The target is a bacterial GIY-YIG domain-containing protein, and the sequence used here may represent just one domain of it.

Target sequence: MHKQPAVYILASKRNGTLYVGVTSDLPKRVWEHKNNLVEGFTKRYRIHILVWYELHNNMESAILREKRIKGWKRSWKLRLIESINRDWQDLYHSIVWLDSGFRPLASA

The starting design is an 87-residue minibinder: MKISKEQRKKLKLILIAVKALEAAENPSDELMQKRASKVVFATKKIGVLTPEIEKYAKELAKKGLSFEEKKRILRKLISAIEKILAQ

Structure prediction before any mutation:
């Protein structure tokens, strides 16, 4: 289901190894990363914490943004993350909660 | 308004979601309406919804806002949430 284009950054830990990605289904994609269902770099280096994301109207806009961010210096990526998430909190559960509608009894 | 440690933690996550939307390039009316509704619902559920948050979420849900108007209202919503967190 193609629901919401987004650009995102995963981290292994605070100020750790970063991965920049793009998807049309952010909660599903991050869930796949967290469950080691995505082959490659993030699985090998255990990069599973969602530390930043940005919502887009369409995939073309998201893809262009992702390409720009991938080319940034590490220090620029760190500033981007900390501009919204100073404490490097894992944002996964909040996007699941917000994106799926509220389900107070399902996630105990 | 005083809030618990748990309410504060959850409100910080909601704030990050609003900031992520404010960073978006030219968000559509549909995206704004959907996210504004979710912000009201989430803040109400955790017990931190205020008239100021509700006011700016209603403004965000209006159709036909320019990109600049959407940004201005998002910044006001961010400020409303930050006032609660500063206490």
């Amino acid at each position: 289901m193609h629901k919401q284009p987004a650009v995102y950054i995963l981290a292994s830990k605070r100020n750790g190894t970063l991965y920049v990605g793009v998807t049309s289904d952010l909660p599903k994609r991050v869930w796949e990363h967290k469950n080691n269902l995505v082959e490659g770099f993030t699985k090998r280096y255990r990069i599973h914490i969602l530390v930043w994301y940005e919502l887009h109207n369409n995939m073309e806009s998201a893809i262009l943004r992702e390409k720009r961010i991938k080319g940034w210096k590490r220090s620029w990526k760190l500033r981007l993350i900390e501009s919204i998430n100073r404490d490097w909190q894992d944002l996964y559960h909040s996007i699941v909660w917000l994106d799926s509608g509220f389900r107070p009894l399902a996630s105990a | 308004m005083k809030i618990s440690k748990e309410q504060r933690k959850k409100l910080k996550l909601i704030l990050i979601a609003v900031k992520a939307l404010e960073a978006a390039e030219n968000p559509s009316d549909e995206l704004m309406q959907k996210r504004a509704s979710k912000v009201v619902f989430a803040t109400k559920k955790i017990g931190v919804l205020t008239p100021e948050i509700e006011k700016y979420a209603k403004e965000l849900a209006k159709k036909g806002l320019s990109f600049e108007e959407k940004k201005r209202i998002l910044r006001k919503l961010i400020s409303a949430i930050e006032k609660i967190l500063a206490q």

The site on the target comprises a strand (Tyr53 to Leu55), the loop after it (His56 and Asn57), helical and loop residues from Ser83 to Pro104, and the N-terminal His2 and Gln4. The binder meets it with two helices and the loop joining them. All structures here are computed, and each mutation's effect is inferred from the predicted interface rather than measured. Each mutant alters the binder and is compared with the incumbent, the best design so far.

The first mutant has glutamine in place of Leu13, a first-helix residue that rests against target Gln89 and Ser94. Its predicted bond with the target is about as strong as the incumbent's, so leucine stays. Glutamine keeps both contacts and adds a hydrogen bond to the backbone of target Asp90. Elsewhere a salt bridge appears and a backbone hydrogen bond disappears, so gains and losses may cancel.

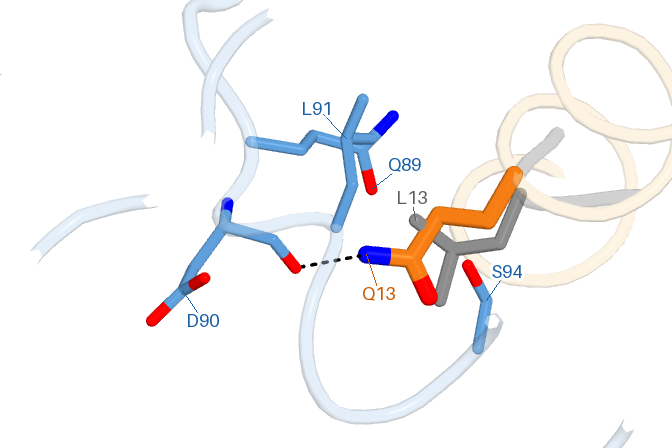
Glutamine (orange) in place of binder Leu13 (gray), with target Gln89, Asp90, Leu91 and Ser94 (blue). Only one of the repeated predictions is pictured each time, with dashes for its possible hydrogen bonds; the text counts only contacts that most of the models share.

Alanine in place of Leu13 shortens the same side chain facing target Gln89 and Ser94. Predicted affinity climbs, and this mutant becomes the incumbent. Alanine only grazes Ser94, while binder Ser37 gains contact with target Phe102. Less bulk here may let the second helix settle more favorably.

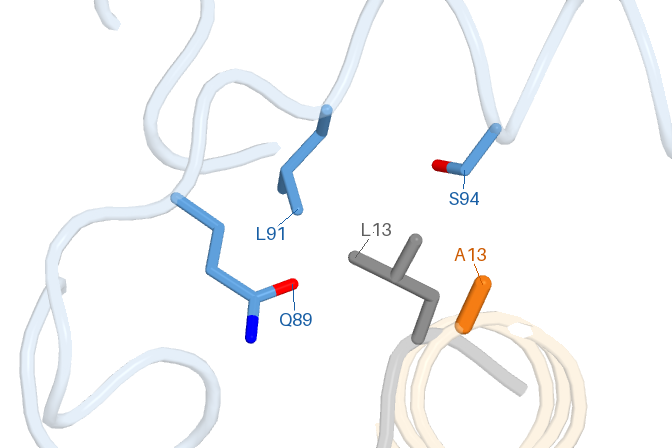
Alanine in place of binder Leu13, with target Gln89, Leu91 and Ser94.

Tyrosine in place of Lys10 alters a first-helix residue lying against target Trp97. The modelled grip neither tightens nor loosens, and the mutation is set aside. Tyrosine also lies against Trp97, while binder Ser37 and Lys38 lose their packing with target Phe102. An aromatic ring apparently brings no net advantage over lysine's methylene chain.

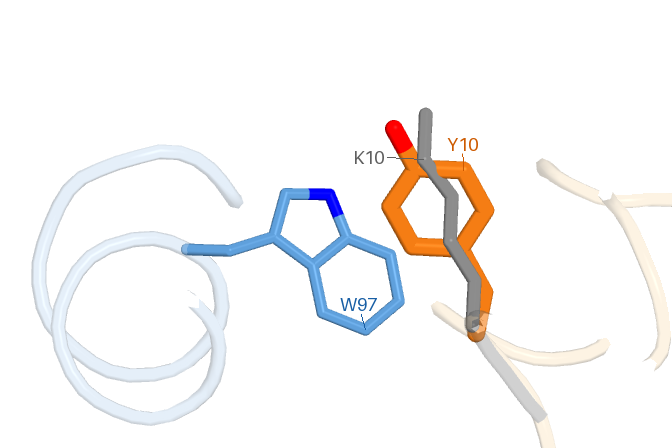
Tyrosine in place of binder Lys10, with target Trp97.

Tyrosine in place of Lys38 replaces a second-helix residue that forms a salt bridge with target Asp99 and contacts Phe102. This mutant is predicted to be a weaker binder than the incumbent and is dropped. The ring meets target Trp97, Leu98 and Phe102, but the bridge is gone and binder Lys10 loses its contact with Trp97. A rigid, bulky ring may disturb the fit around that tryptophan.

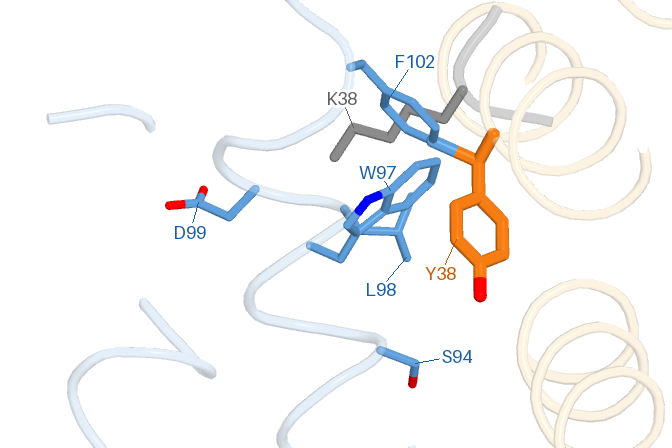
Tyrosine in place of binder Lys38, with target Trp97, Leu98, Asp99 and Phe102.

Phenylalanine in place of Ala42 enlarges a second-helix residue that sits against target Trp97. The mutation makes predicted binding weaker, and alanine stays. No reliable arrangement of the complex emerges, so new contacts cannot be assigned. The space beside Trp97 probably admits a methyl group more readily than a ring.

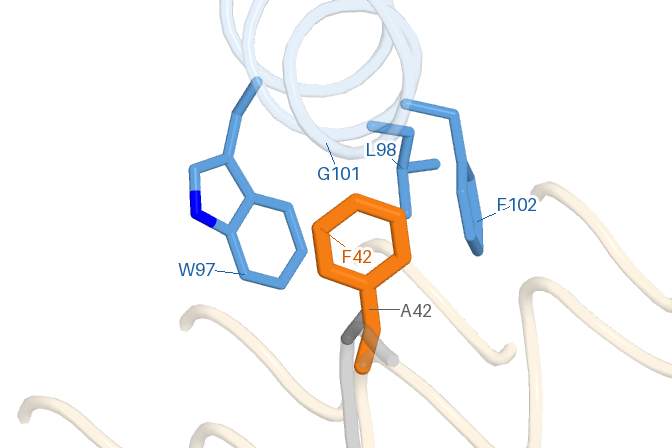
Phenylalanine in place of binder Ala42, with target Trp97, Leu98, Gly101 and Phe102.

Tryptophan in place of Ile16 changes a first-helix residue nestled against target Ile84 and Leu91. The computed bond with the target is far weaker than in the incumbent, which is retained. The binder's placement becomes uncertain, plausibly because the indole is too large for this hydrophobic patch.

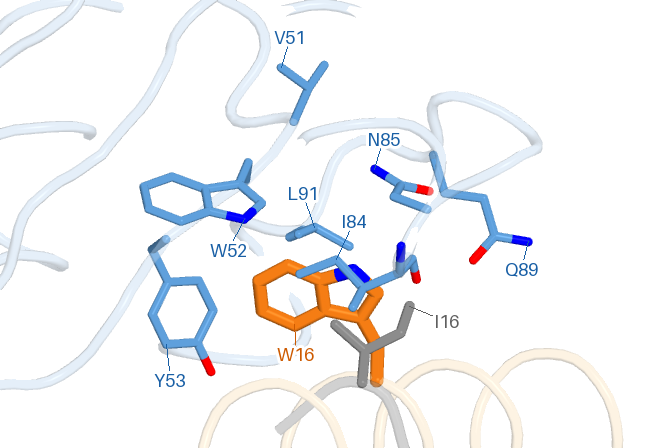
Tryptophan in place of binder Ile16, with target Tyr53, Ile84, Asn85 and Leu91.

Glutamate in place of Ile16 brings a charge to the same contact with target Ile84 and Leu91. Expected affinity falls sharply, and isoleucine stays. Again the complex cannot be modelled with confidence. Burying a carboxylate among aliphatic side chains would strip it of water with little compensation, a likely cause of the loss.

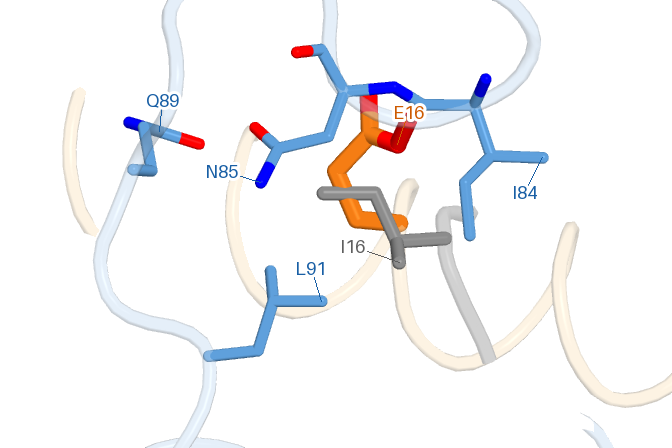
Glutamate in place of binder Ile16, with target Ile84, Asn85, Gln89 and Leu91.

Phenylalanine in place of Lys34 alters a second-helix residue that only brushes target His2 and Gln4. The predicted grip is essentially unchanged, and the incumbent stands. The ring lies against target His2, Phe102 and Pro104, and binder Glu25 gains a hydrogen bond to target Ser61. The added contacts do not explain the flat result.

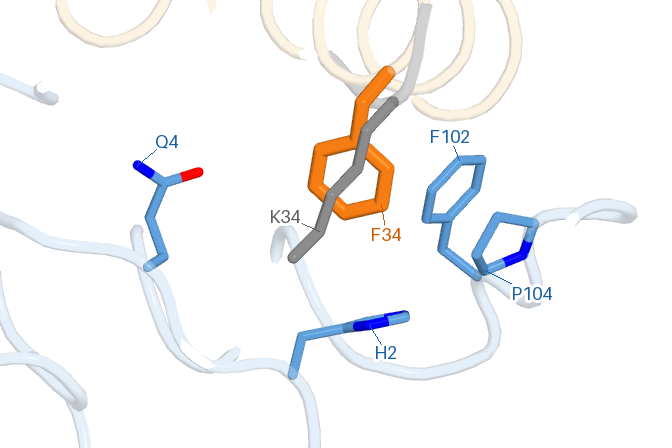
Phenylalanine in place of binder Lys34, with target His2, Gln4, Phe102 and Pro104.

Leucine in place of Lys38 removes the charge from the residue that pairs with target Asp99 and touches Phe102. This mutant is much the same as the incumbent in predicted binding and is not kept. Leucine contacts target Leu98 and Phe102, while binder Phe41 loses its packing against Phe102. The salt bridge thus seems replaceable by aliphatic contact, suggesting that shape contributes to tyrosine's penalty here.

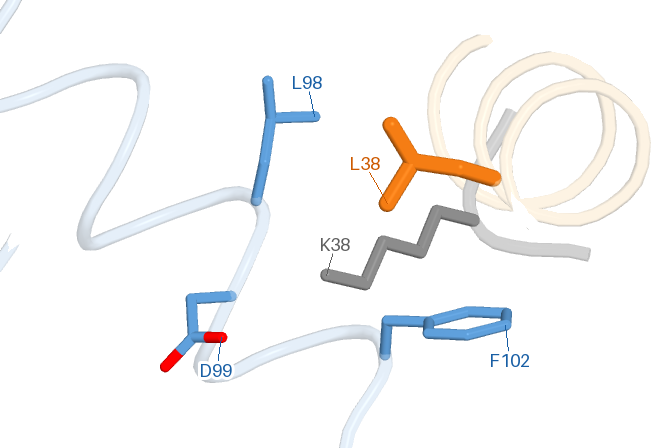
Leucine in place of binder Lys38, with target Leu98, Asp99 and Phe102.

Histidine in place of Glu25 changes a loop residue in marginal contact with target Asn57. The mutation makes no appreciable difference to computed binding, and glutamate remains. Histidine touches Asn57 just as lightly, so neither side chain appears to contribute much.

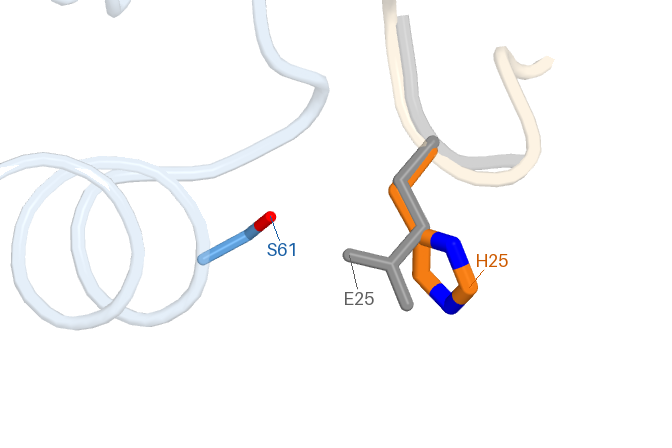
Histidine in place of binder Glu25, with target Ser61.

Arginine in place of Lys10 keeps a positive charge on the side chain resting against target Trp97. The modelled bond is about as strong as in the incumbent, which stays. Arginine preserves that contact, and binder Ile16 gains one with target Asn85. Lysine, tyrosine and arginine all seem to offer Trp97 an adequate surface.

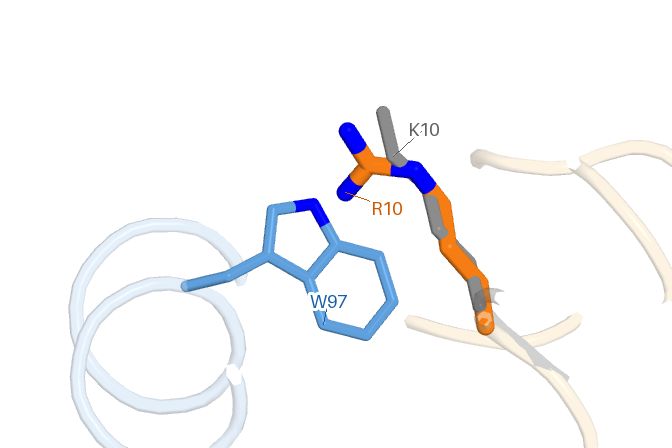
Arginine in place of binder Lys10, with target Trp97.

Glycine in place of Ala23 removes a methyl group from a loop residue that skims target Glu54. Predicted affinity climbs steeply, and this mutant becomes the incumbent. Glycine itself only grazes target Glu54 and Arg65, but binder Ala20 now forms a backbone-to-backbone hydrogen bond with target Leu55, while binder Arg35 loses its packing there. Glycine's small size or wider range of backbone angles may let the end of the first helix approach the target strand.

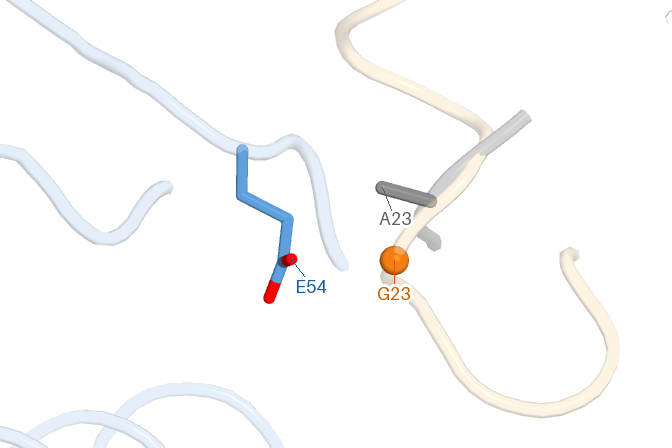
Glycine in place of binder Ala23, with target Glu54.

Tyrosine in place of Ile16 puts a phenol where isoleucine meets target Ile84 and Leu91. The modelled grip loosens, and the mutation is discarded. Tyrosine keeps both contacts and adds target Asn85, so the contacts alone do not explain the loss. Together with tryptophan and glutamate, it suggests a preference for a compact aliphatic side chain.

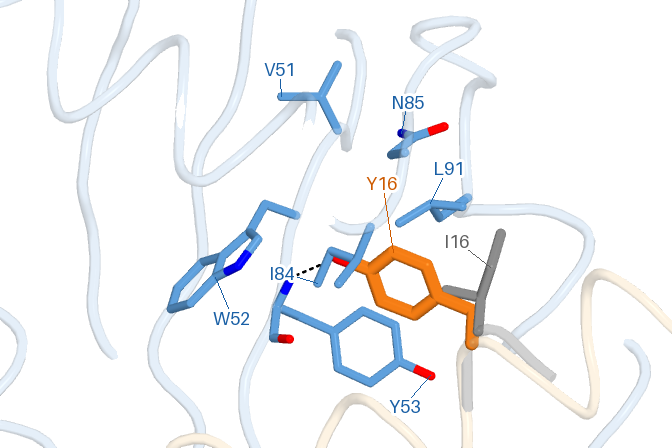
Tyrosine in place of binder Ile16, with target Tyr53, Ile84, Asn85 and Leu91.

Isoleucine in place of Pro27 replaces a loop residue that lightly touches target Asn57. This mutant is predicted to be a far weaker binder than the incumbent, so proline stays. Isoleucine makes no persistent contact with the target, although binder Ala24 and Arg35 gain packing against target Glu54 and Leu55, respectively. The contacts hardly account for so large a loss; proline's constrained backbone may help shape the loop.

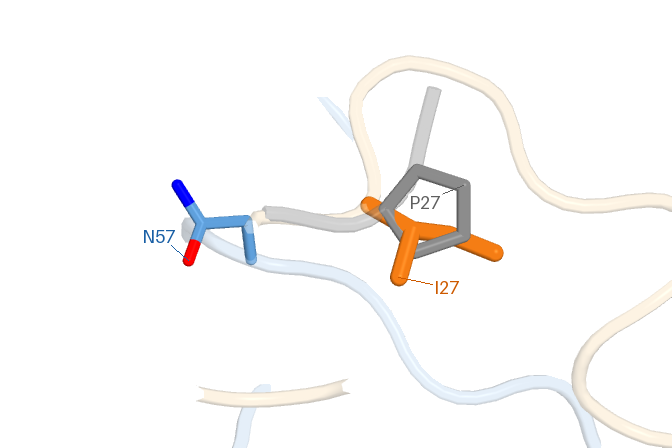
Isoleucine in place of binder Pro27, with target Asn57.

Glutamate in place of Lys45 reverses the charge of a second-helix residue that has no consistent contact with the target. The mutation leaves predicted binding about the same and is not carried forward. Glutamate just reaches target Trp97, and binder Glu25 gains a hydrogen bond to target Ser61. Charge at position 45 seems to matter little in this background.

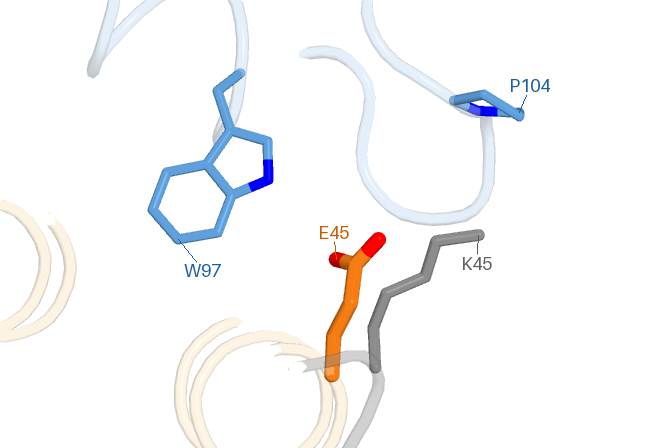
Glutamate in place of binder Lys45, with target Trp97 and Pro104.

Arginine in place of Lys34 lengthens a side chain that, in this incumbent, has no stable partner on the target. The predicted bond with the target is stronger, and this mutant becomes the incumbent. Arginine forms a hydrogen bond to target Gln4, and binder Lys38 gains contact with target Leu98. The guanidinium group's reach and hydrogen-bond donors may supply what lysine and phenylalanine do not, although phenylalanine was tested in an earlier background.

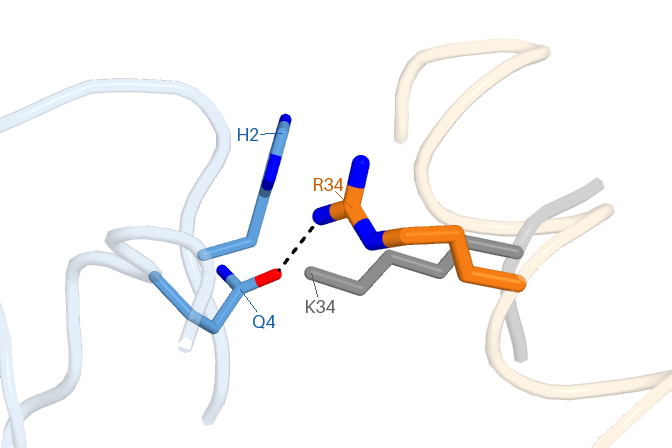
Arginine in place of binder Lys34, with target His2 and Gln4.

Glutamine in place of Arg35 changes a second-helix residue in glancing contact with target Tyr53 and Leu55. Computed affinity climbs, and the mutation is kept. Glutamine settles against Leu55, and binder Ala24 gains contact with target His56. A shorter, neutral side chain probably sits more comfortably beside this hydrophobic part of the strand.

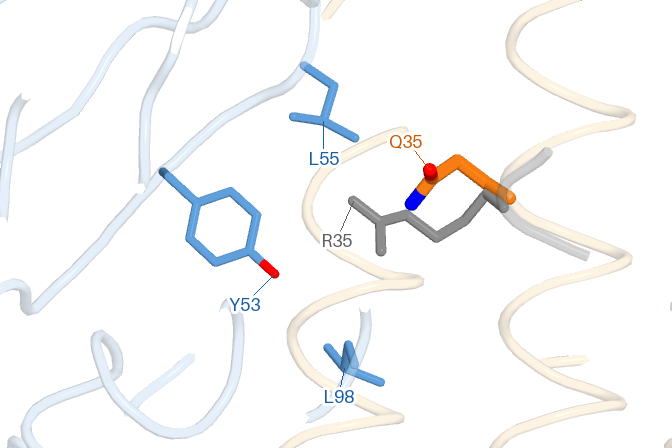
Glutamine in place of binder Arg35, with target Tyr53, Leu55 and Leu98.

The best design overall combines alanine in place of Leu13, glycine in place of Ala23, arginine in place of Lys34 and glutamine in place of Arg35. It is predicted to bind far better than the starting design, and its interface is modelled with confidence.

Final sequence: MKISKEQRKKLKAILIAVKALEGAENPSDELMQRQASKVVFATKKIGVLTPEIEKYAKELAKKGLSFEEKKRILRKLISAIEKILAQ

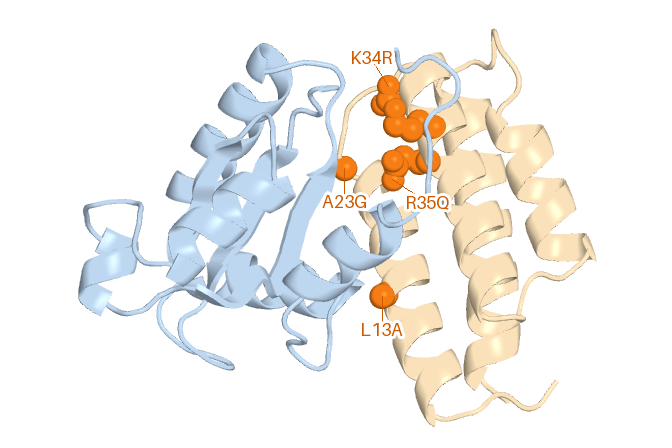
The final complex, with the target in pale blue, the binder in pale orange and the side chains that differ from the start as orange spheres.

The predictions favor a binder that covers the target's hydrophobic patches without crowding them. On the first helix, this means a compact aliphatic residue, isoleucine, at position 16 against target Ile84 and Leu91, and a small residue at 13. Target Trp97 is met by binder Lys10, Ile14, Ala42 and Ile46, with position 10 tolerating several long side chains and 42 apparently best kept small. In the loop, the predictions favor glycine at 23 and proline at 27. These may support the backbone hydrogen bonds from binder Ala20 to target Leu55 and from binder Asn26 and Ser28 to target Asn57.

On the second helix, they favor arginine at 34, hydrogen-bonded to target His2 and Gln4, and glutamine at 35, against target Leu55. Either lysine or leucine serves at 38, beside target Leu98 and Phe102. Positions 25 and 45 are indifferent to the one mutation tried at each, although binder Lys45 does form hydrogen bonds to target Trp97 and Ser100 in the final model. The predictions argue against aromatic rings at 16, 38 and 42, a negative charge at 16, and giving up the proline at 27.